# Fitting a minibinder to a Streptomyces primase/polymerase-like protein

A site that mixes exposed hydrophobic side chains, open backbone groups and charged residues poses a problem of balance. Covering its nonpolar surface is favorable, but any polar group buried along the way loses its water and needs a new partner. The target here, a bifunctional DNA primase/polymerase-like protein from Streptomyces, presented such a site to a 90-residue minibinder.

Target sequence: MNQAARTVTDWLASAHPAPAQARREFDVGIALVPTGEKFDAIRLPAPVVHAAAGSEDPDAVAASLAETLPGGAVIHDAYGIGVWYYALVPPGTYANWQAPGVECLRPGTWLGVPRPDLTARPGPHWALPPHTAASVCAAQAVADLVTRGQNSLRRTPASTPERTP

Starting binder sequence: MKVTVQGREFTITVEEDEDGIIRATARPDDPNLNIVAVEFYNPDDGSYLSGFNILNSEDSGENFTAEQVSEMKARLTAALRAEIEEALRQ

A model of the two together, with the target as the first chain:
Amino acid sequence: MNQAARTVTDWLASAHPAPAQARREFDVGIALVPTGEKFDAIRLPAPVVHAAAGSEDPDAVAASLAETLPGGAVIHDAYGIGVWYYALVPPGTYANWQAPGVECLRPGTWLGVPRPDLTARPGPHWALPPHTAASVCAAQAVADLVTRGQNSLRRTPASTPERTP
Amino acid sequence: MKVTVQGREFTITVEEDEDGIIRATARPDDPNLNIVAVEFYNPDDGSYLSGFNILNSEDSGENFTAEQVSEMKARLTAALRAEIEEALRQ
Repeated sequence: MNQAARTVTDWLASAHPAPAQARREFDVGIALVPTGEKFDAIRLPAPVVHAAAGSEDPDAVAASLAETLPGGAVIHDAYGIGVWYYALVPPGTYANWQAPGVECLRPGTWLGVPRPDLTARPGPHWALPPHTAASVCAAQAVADLVTRGQNSLRRTPASTPERTP
Repeated sequence: MKVTVQGREFTITVEEDEDGIIRATARPDDPNLNIVAVEFYNPDDGSYLSGFNILNSEDSGENFTAEQVSEMKARLTAALRAEIEEALRQ
């Protein structure tokens, strides 16, 4: 693991009340990390993200996220209930977040956070990997993405059914 | 297959994808609980990858302690690996 990845891993682990436990979990892939102290998370429905990107192709979605959420980090999870992206945002975003149909997770929620080098299937992975400590998306940029995706869905219902494993 | 962890019943399913990766998934029987545990096994190199989420929503109202989360993850991971090993024997 290079120095930049170790620095990001340390930042993510610092959100855990027992950081050594989070580091042990990262050693095998995914760590459970609570939200609220080092970051909050916005739970984005995959159709909204894909509509905002204009594509379901993973490379196209990643490129769109990098352009619209510069300096941020976004998890893709197709193995929970539904298909979701989790955008990391500054701690405290929960208190003021308002977007119909899109939830900011309550502080203290235990989120499955991938080791920083997990950027592709199988399993939960980074659609936009954090490159530095505190790589969080601007909350307004996430809100703008949500608006753009929801507007697109209202105008042009998906012509190709979304499929995820 | 069902397992009980911390008084909660989980149903485990095992599937193989088109690339030969084996996926075991544990979901709670309680529909109000947003917990999913997943174990992936790659038979080409014998490696495992664990995924796990506990997503408390305002609707659930439930928070878990770090100790509860650690134990739940450890026990579900062990159960998922046991089911993968059973599937491989068949």

All structures and binding outcomes described here were computed by a predictive model, not measured. Each candidate carried one or more swaps in the template, meaning the best binder so far, and was compared with it.

## 1. R23P/V36Y

The binder's R23, on strand 3, rested against target Y79, and its V36, on strand 4, against target G80. When R23P/V36Y was put into the binder, predicted affinity held, and the template stayed.

P23 made no lasting contact, while Y36 lay against target D77, Y79 and G80 and hydrogen-bonded to D77. A salt bridge with target R121 also passed from binder D17 to E18. Gains and losses may have cancelled.

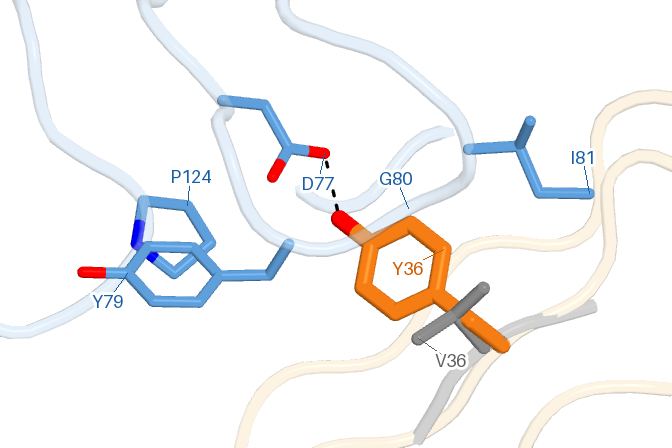
V36Y is shown with the old side chain in gray, the new one in orange, and target residues including D77, Y79 and G80 in blue. Only one of the repeated predictions is pictured each time, with dashes for its possible hydrogen bonds; the text goes by what most predictions agree on, which may be fewer bonds.

## 2. N56K

N56, in a binder loop, grazed target R106, G108 and T109. The computed outcome for N56K, relative to the template, was a wash, and the swap was dropped. Lysine only brushed target R106 and T109, probably too lightly for its charge to matter.

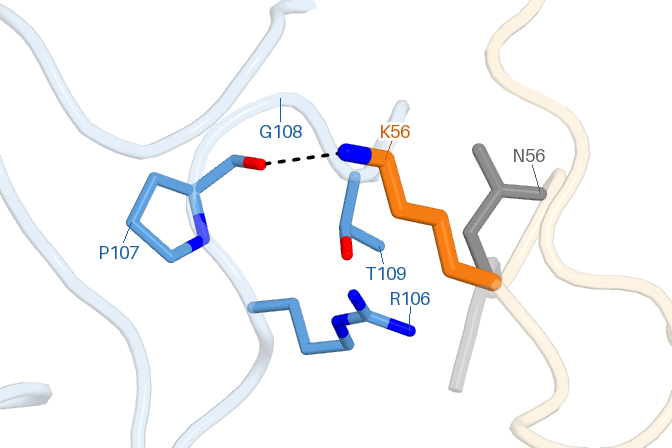
N56K is shown beside target R106, P107, G108 and T109.

## 3. R27K

On binder strand 3, R27 made glancing contact with target Y79 and G80. The R27K variant was predicted to bind more avidly than the template and replaced it. Lysine kept the positive charge but found no steady partner on the target, so the contacts did not explain the gain.

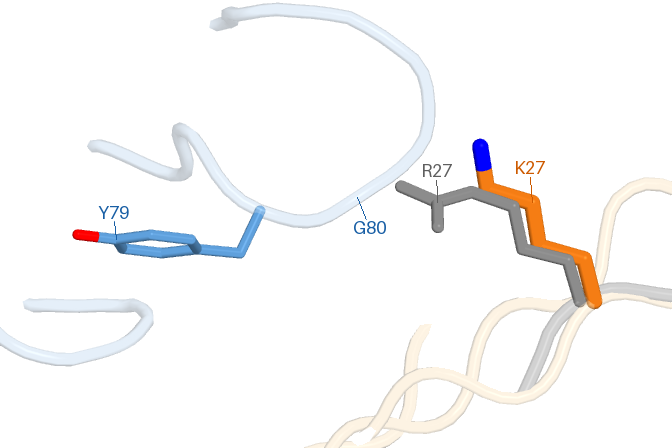
R27K is shown with target Y79 and G80.

## 4. E18K

The binder's loop residue E18 had no persistent contact with the target. With E18K in place, predicted affinity fell, and the template was retained. The new lysine sat close to target R121, suggesting repulsion between the two positive charges.

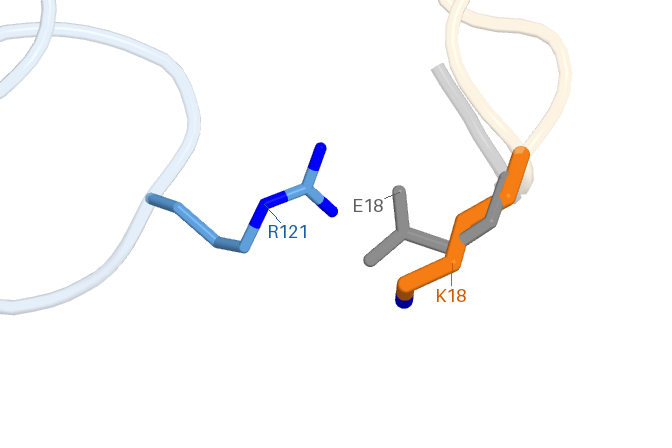
E18K is shown with target R121.

## 5. R23F/V36S

Binder R23 leaned on target Y79, while binder V36 met target G80 and I81. Against the template, the modelled result for R23F/V36S was a draw, and neither swap was kept.

Phenylalanine preserved the contact with target Y79, whereas the small, polar serine scarcely reached target G80. Elsewhere, binder N63 engaged target R106, P107 and G108. Both swapped positions seemed tolerant, although pairing could have hidden opposing effects.

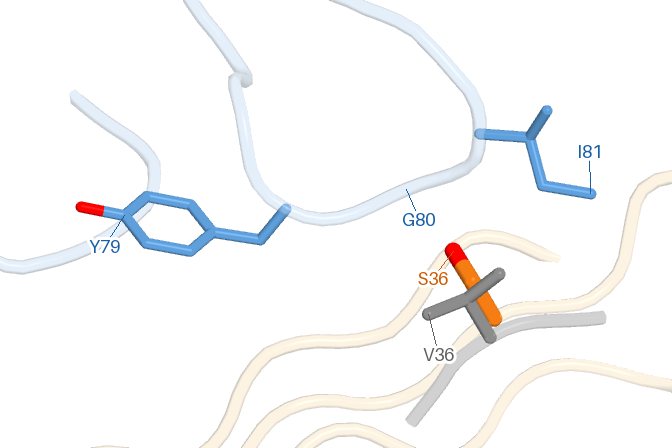
V36S is shown near target Y79, G80 and I81.

## 6. I21F/V69Y

I21, on binder strand 3, skimmed target P122, and V69, on binder helix 1, nestled against target L32 and W110. The I21F/V69Y variant was expected to bind far less avidly than the template and was discarded.

Both new rings packed against those same partners, but the backbone pairing changed. Binder N53 and I54 lost their hydrogen bonds to the main chain of target G112 and W110, while binder S50 paired with target V28 and I30. Added bulk may have displaced binder strand 5, though neither swap could be blamed alone.

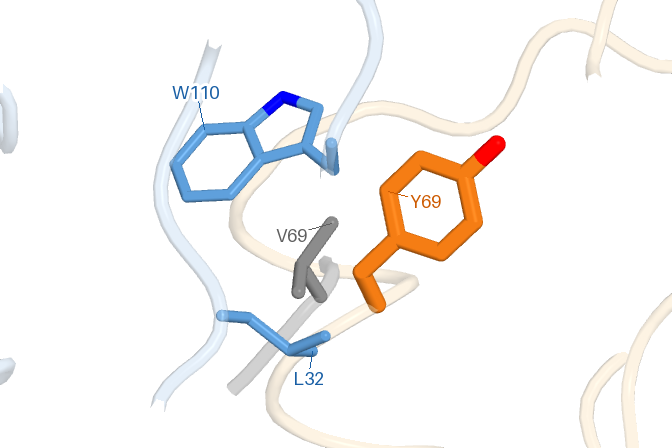
V69Y is shown with target L32 and W110.

## 7. S50G/F52L

On binder strand 5, S50 lightly touched target V28 and I30, and F52 pressed on target L32. When S50G/F52L entered the binder, predicted affinity rose, and both swaps joined R27K in the template.

G50 only grazed target I30. L52 kept the packing on target L32 and added a backbone hydrogen bond with target G112. Binder K27 and L55 also reached target I81 and R43, respectively, while binder K73 left target L32. The smaller residues plausibly let the strand settle closer, but their contributions were not separated.

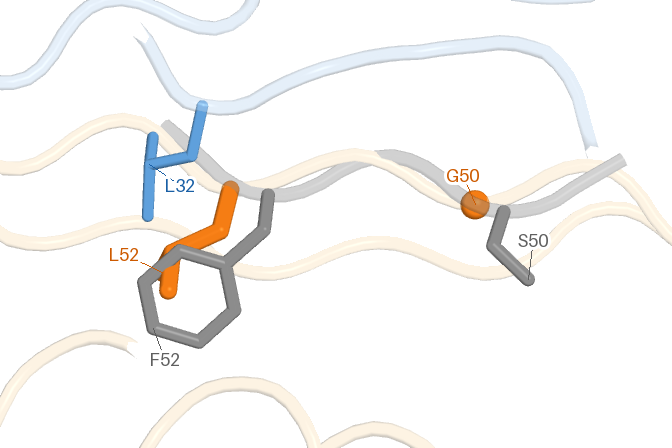
F52L and S50G are shown with target L32.

## 8. L52Q

Binder L52 now touched target L32 through its side chain and target G112 through its backbone. The predicted outcome for L52Q, compared with the template, was a loss, so leucine stayed.

The binder shifted on the target, and glutamine gave up both contacts to lie against target I30 and P124. A polar amide was probably a poor partner for the hydrocarbon side chain of target L32.

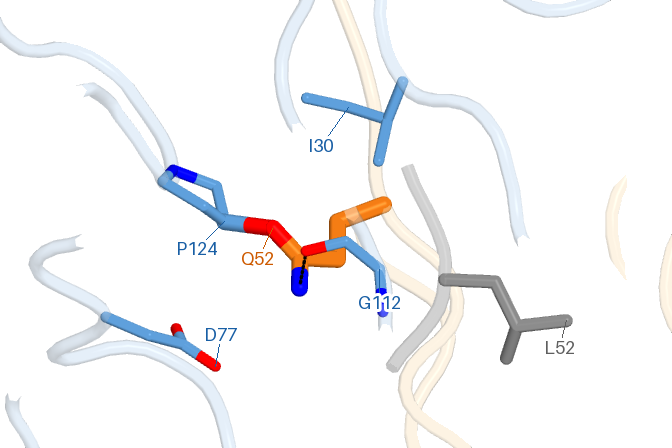
L52Q is shown with target I30, D77, G112 and P124, the old binder overlaid on the new pose.

## 9. G51W

Lacking a side chain, G51 on binder strand 5 hardly reached target I30 and Y79. The G51W variant was modelled as binding more avidly than the template, and the swap was carried forward.

The indole packed among target I30, Y79, G123 and P124. Filling this largely nonpolar space apparently outweighed the loss of contacts from binder V38 to target Y79 and from binder L49 to target G29.

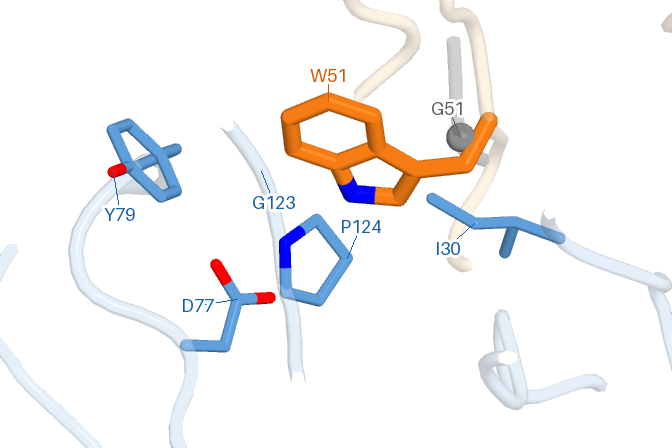
G51W is shown among target I30, D77, Y79, G123 and P124.

## 10. F40V

F40, on binder strand 4, covered target Y79, P122 and G123. With F40V introduced, computed affinity held steady, and the template was unchanged. Valine still reached target Y79 and P122, suggesting that a smaller hydrophobic group sufficed.

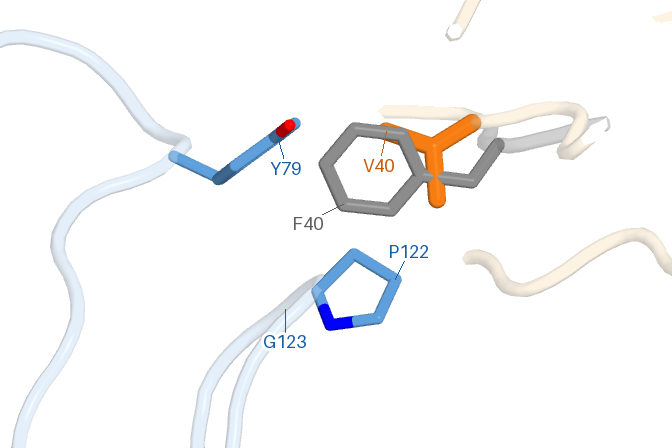
F40V is shown beside target Y79, P122 and G123.

## 11. L52W

The template's L52 lay against target L32 and paired its backbone with target G112. For L52W, the modelled outcome relative to the template was a loss, and the candidate was set aside.

Tryptophan preserved both interactions, but binder K27 left target I81 and binder W51 came against target D77. The large ring may have crowded its neighbors, although the contacts offered no clear explanation.

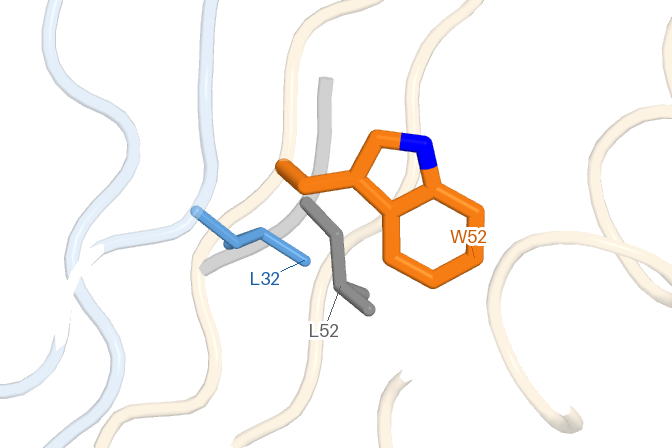
L52W is shown with target L32.

## 12. R23I

In this template, binder R23 only brushed target Y79. The R23I variant was predicted to bind about as well as the template and was not adopted.

Isoleucine touched target Y79 just as lightly, implying that the charge contributed little. The backbone bond between binder L52 and target G112 disappeared without evident cost.

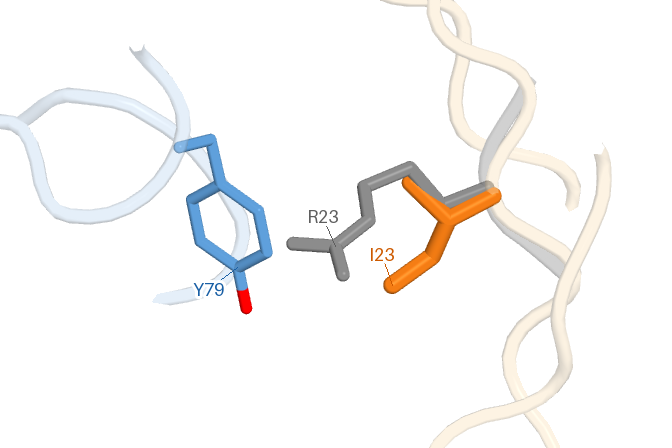
R23I is shown with target Y79.

## 13. K73L

K73, on binder helix 1, formed a salt bridge with target E25. When K73L was put into the binder, predicted affinity dropped, so the template kept lysine. Leucine packed against target L32, but that nonpolar contact apparently could not repay the lost charge pair.

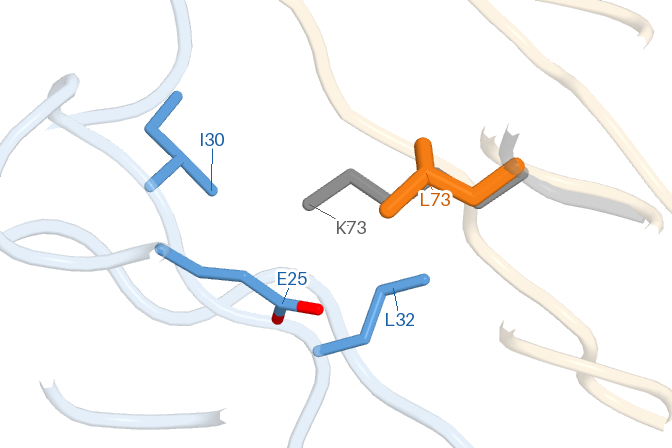
K73L is shown with target E25, I30 and L32.

## 14. N53V

From binder strand 5, N53 hydrogen-bonded to target D77 and to the backbone of target G112. The computed outcome for N53V, set against the template, was a large loss, and the swap was rejected.

Valine made only faint contact with target D77, W110 and G112, and binder F40 slipped off target G123. Because its side chain cannot form hydrogen bonds, valine probably left the target's polar groups covered but unsatisfied.

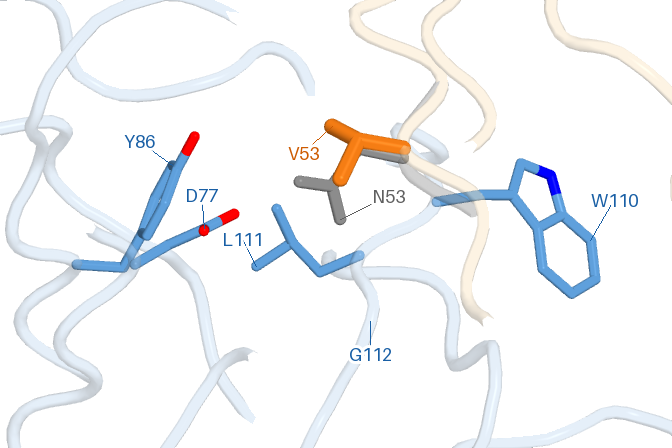
N53V is shown among target D77, Y86, W110, L111 and G112.

## 15. N63K

The binder's loop residue N63 hydrogen-bonded to target R106 and the backbone of target P107, and rested on target G108. The N63K variant was expected to bind about as well as the template, which remained in place.

Lysine maintained none of these contacts. They may have been worth little because water can readily replace hydrogen bonds between accessible loops.

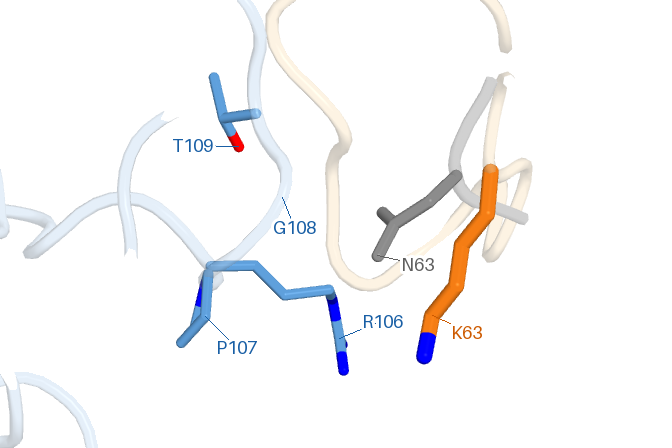
N63K is shown near target R106, P107, G108 and T109.

## 16. W51Y

Binder W51 occupied the space bounded by target I30, Y79, G123 and P124. With W51Y installed, predicted affinity rose, and this candidate became the template.

Tyrosine retained the packing on target I30, Y79 and P124, and both touched and hydrogen-bonded to target D77. Binder L49 also regained target G29. The phenol likely suited this mixed pocket by offering a ring to its walls and a hydroxyl to its carboxylate.

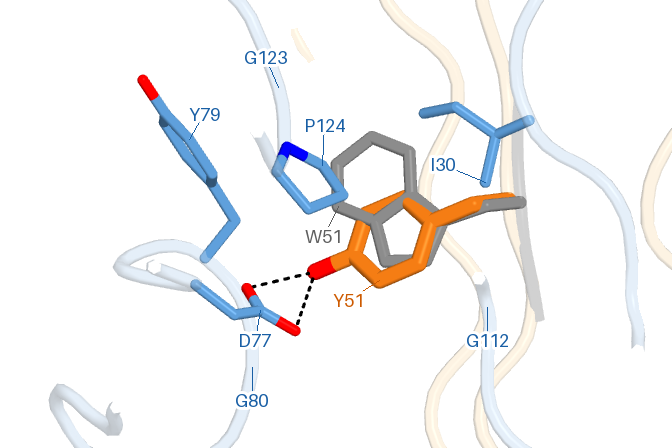
W51Y is shown among target residues including I30, D77, Y79 and P124.

## 17. N34E

N34, in a binder loop, lay just within reach of target R43 and I81. Relative to the template, the predicted result for N34E was a wash, and asparagine stayed.

Glutamate formed a salt bridge with target R43 and packed against target I81, which lost its contact with binder K27. That exchange, or the cost of stripping water from the charges, may have offset the bridge.

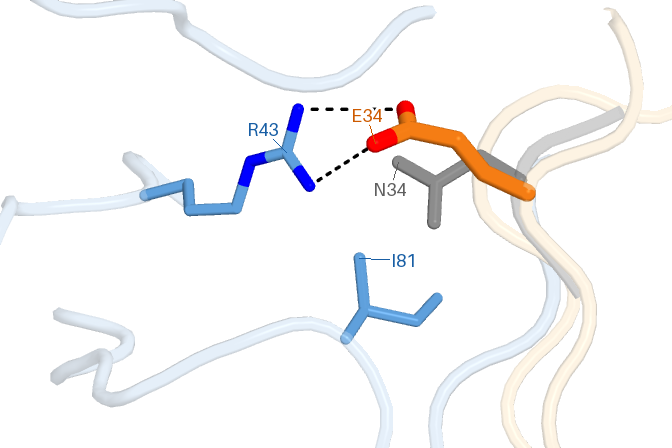
N34E is shown with target R43 and I81.

## 18. I12V

I12, on binder strand 2, had no regular contact with the target. The I12V variant was modelled as binding about as well as the template and was not retained.

Valine likewise stayed clear of the target, as might be expected of a conservative swap outside the interface. A new hydrogen bond from the backbone of binder G61 to target R106 brought no apparent benefit.

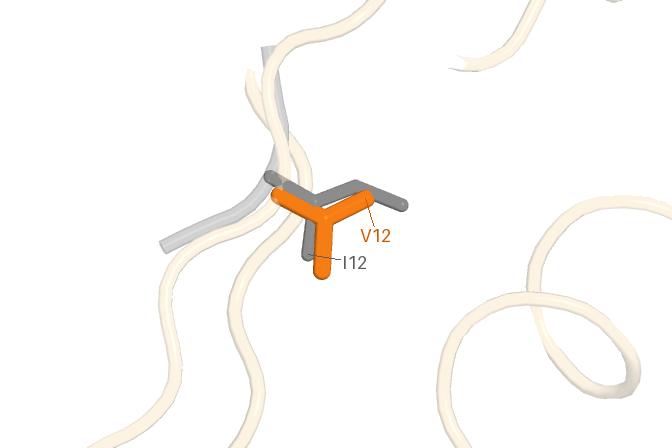
I12V is shown with no target residue close enough to draw.

## The resulting design

The best design was candidate 16, which differed from the starting binder by R27K/S50G/G51Y/F52L. It was predicted to bind far better than the start, and its interface was modelled with confidence.

Final binder sequence: MKVTVQGREFTITVEEDEDGIIRATAKPDDPNLNIVAVEFYNPDDGSYLGYLNILNSEDSGENFTAEQVSEMKARLTAALRAEIEEALRQ

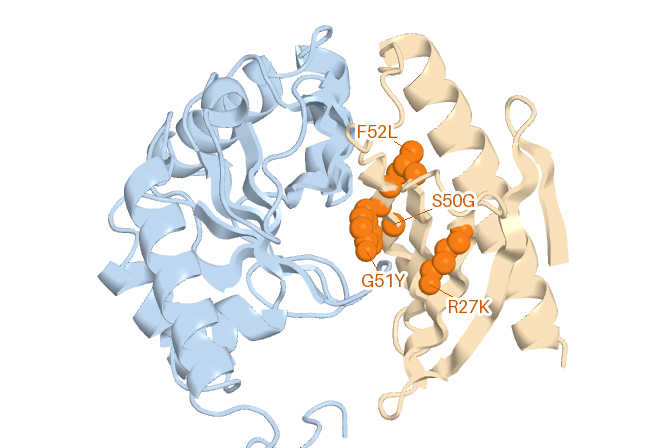
The whole final complex is shown with the target in pale blue, the binder in pale orange, and side chains that differ from the start as orange spheres.

## What this target wants from a binder

The predictions favored an interface centered on binder strand 5, with the backbones of L52 and I54 paired to target G112 and W110. Binder position 51 wanted an aromatic ring, preferably tyrosine, whose hydroxyl could reach target D77. Position 52 did best with a medium-sized hydrophobic side chain against target L32, a leucine adopted together with glycine at binder position 50. Position 53 strongly favored asparagine, with its hydrogen bonds to target D77 and G112, over valine.

Around this core, the predictions favored complementary charges: binder K73 opposite target E25, and an acidic binder loop bearing D17 and D19 opposite target R121. Binder V69 supplied compact nonpolar packing on target L32 and W110, and lysine was preferred to arginine at binder position 27 for reasons that remained unclear. Binder positions 12, 23, 34, 40, 56 and 63 tolerated the swaps tried, so a contact gained or lost did not always change predicted affinity.

The binder changes to avoid, by these predictions, were a positive charge at 18, a polar or very bulky residue at 52, a nonpolar replacement at 53 or 73, and aromatic rings introduced together at 21 and 69.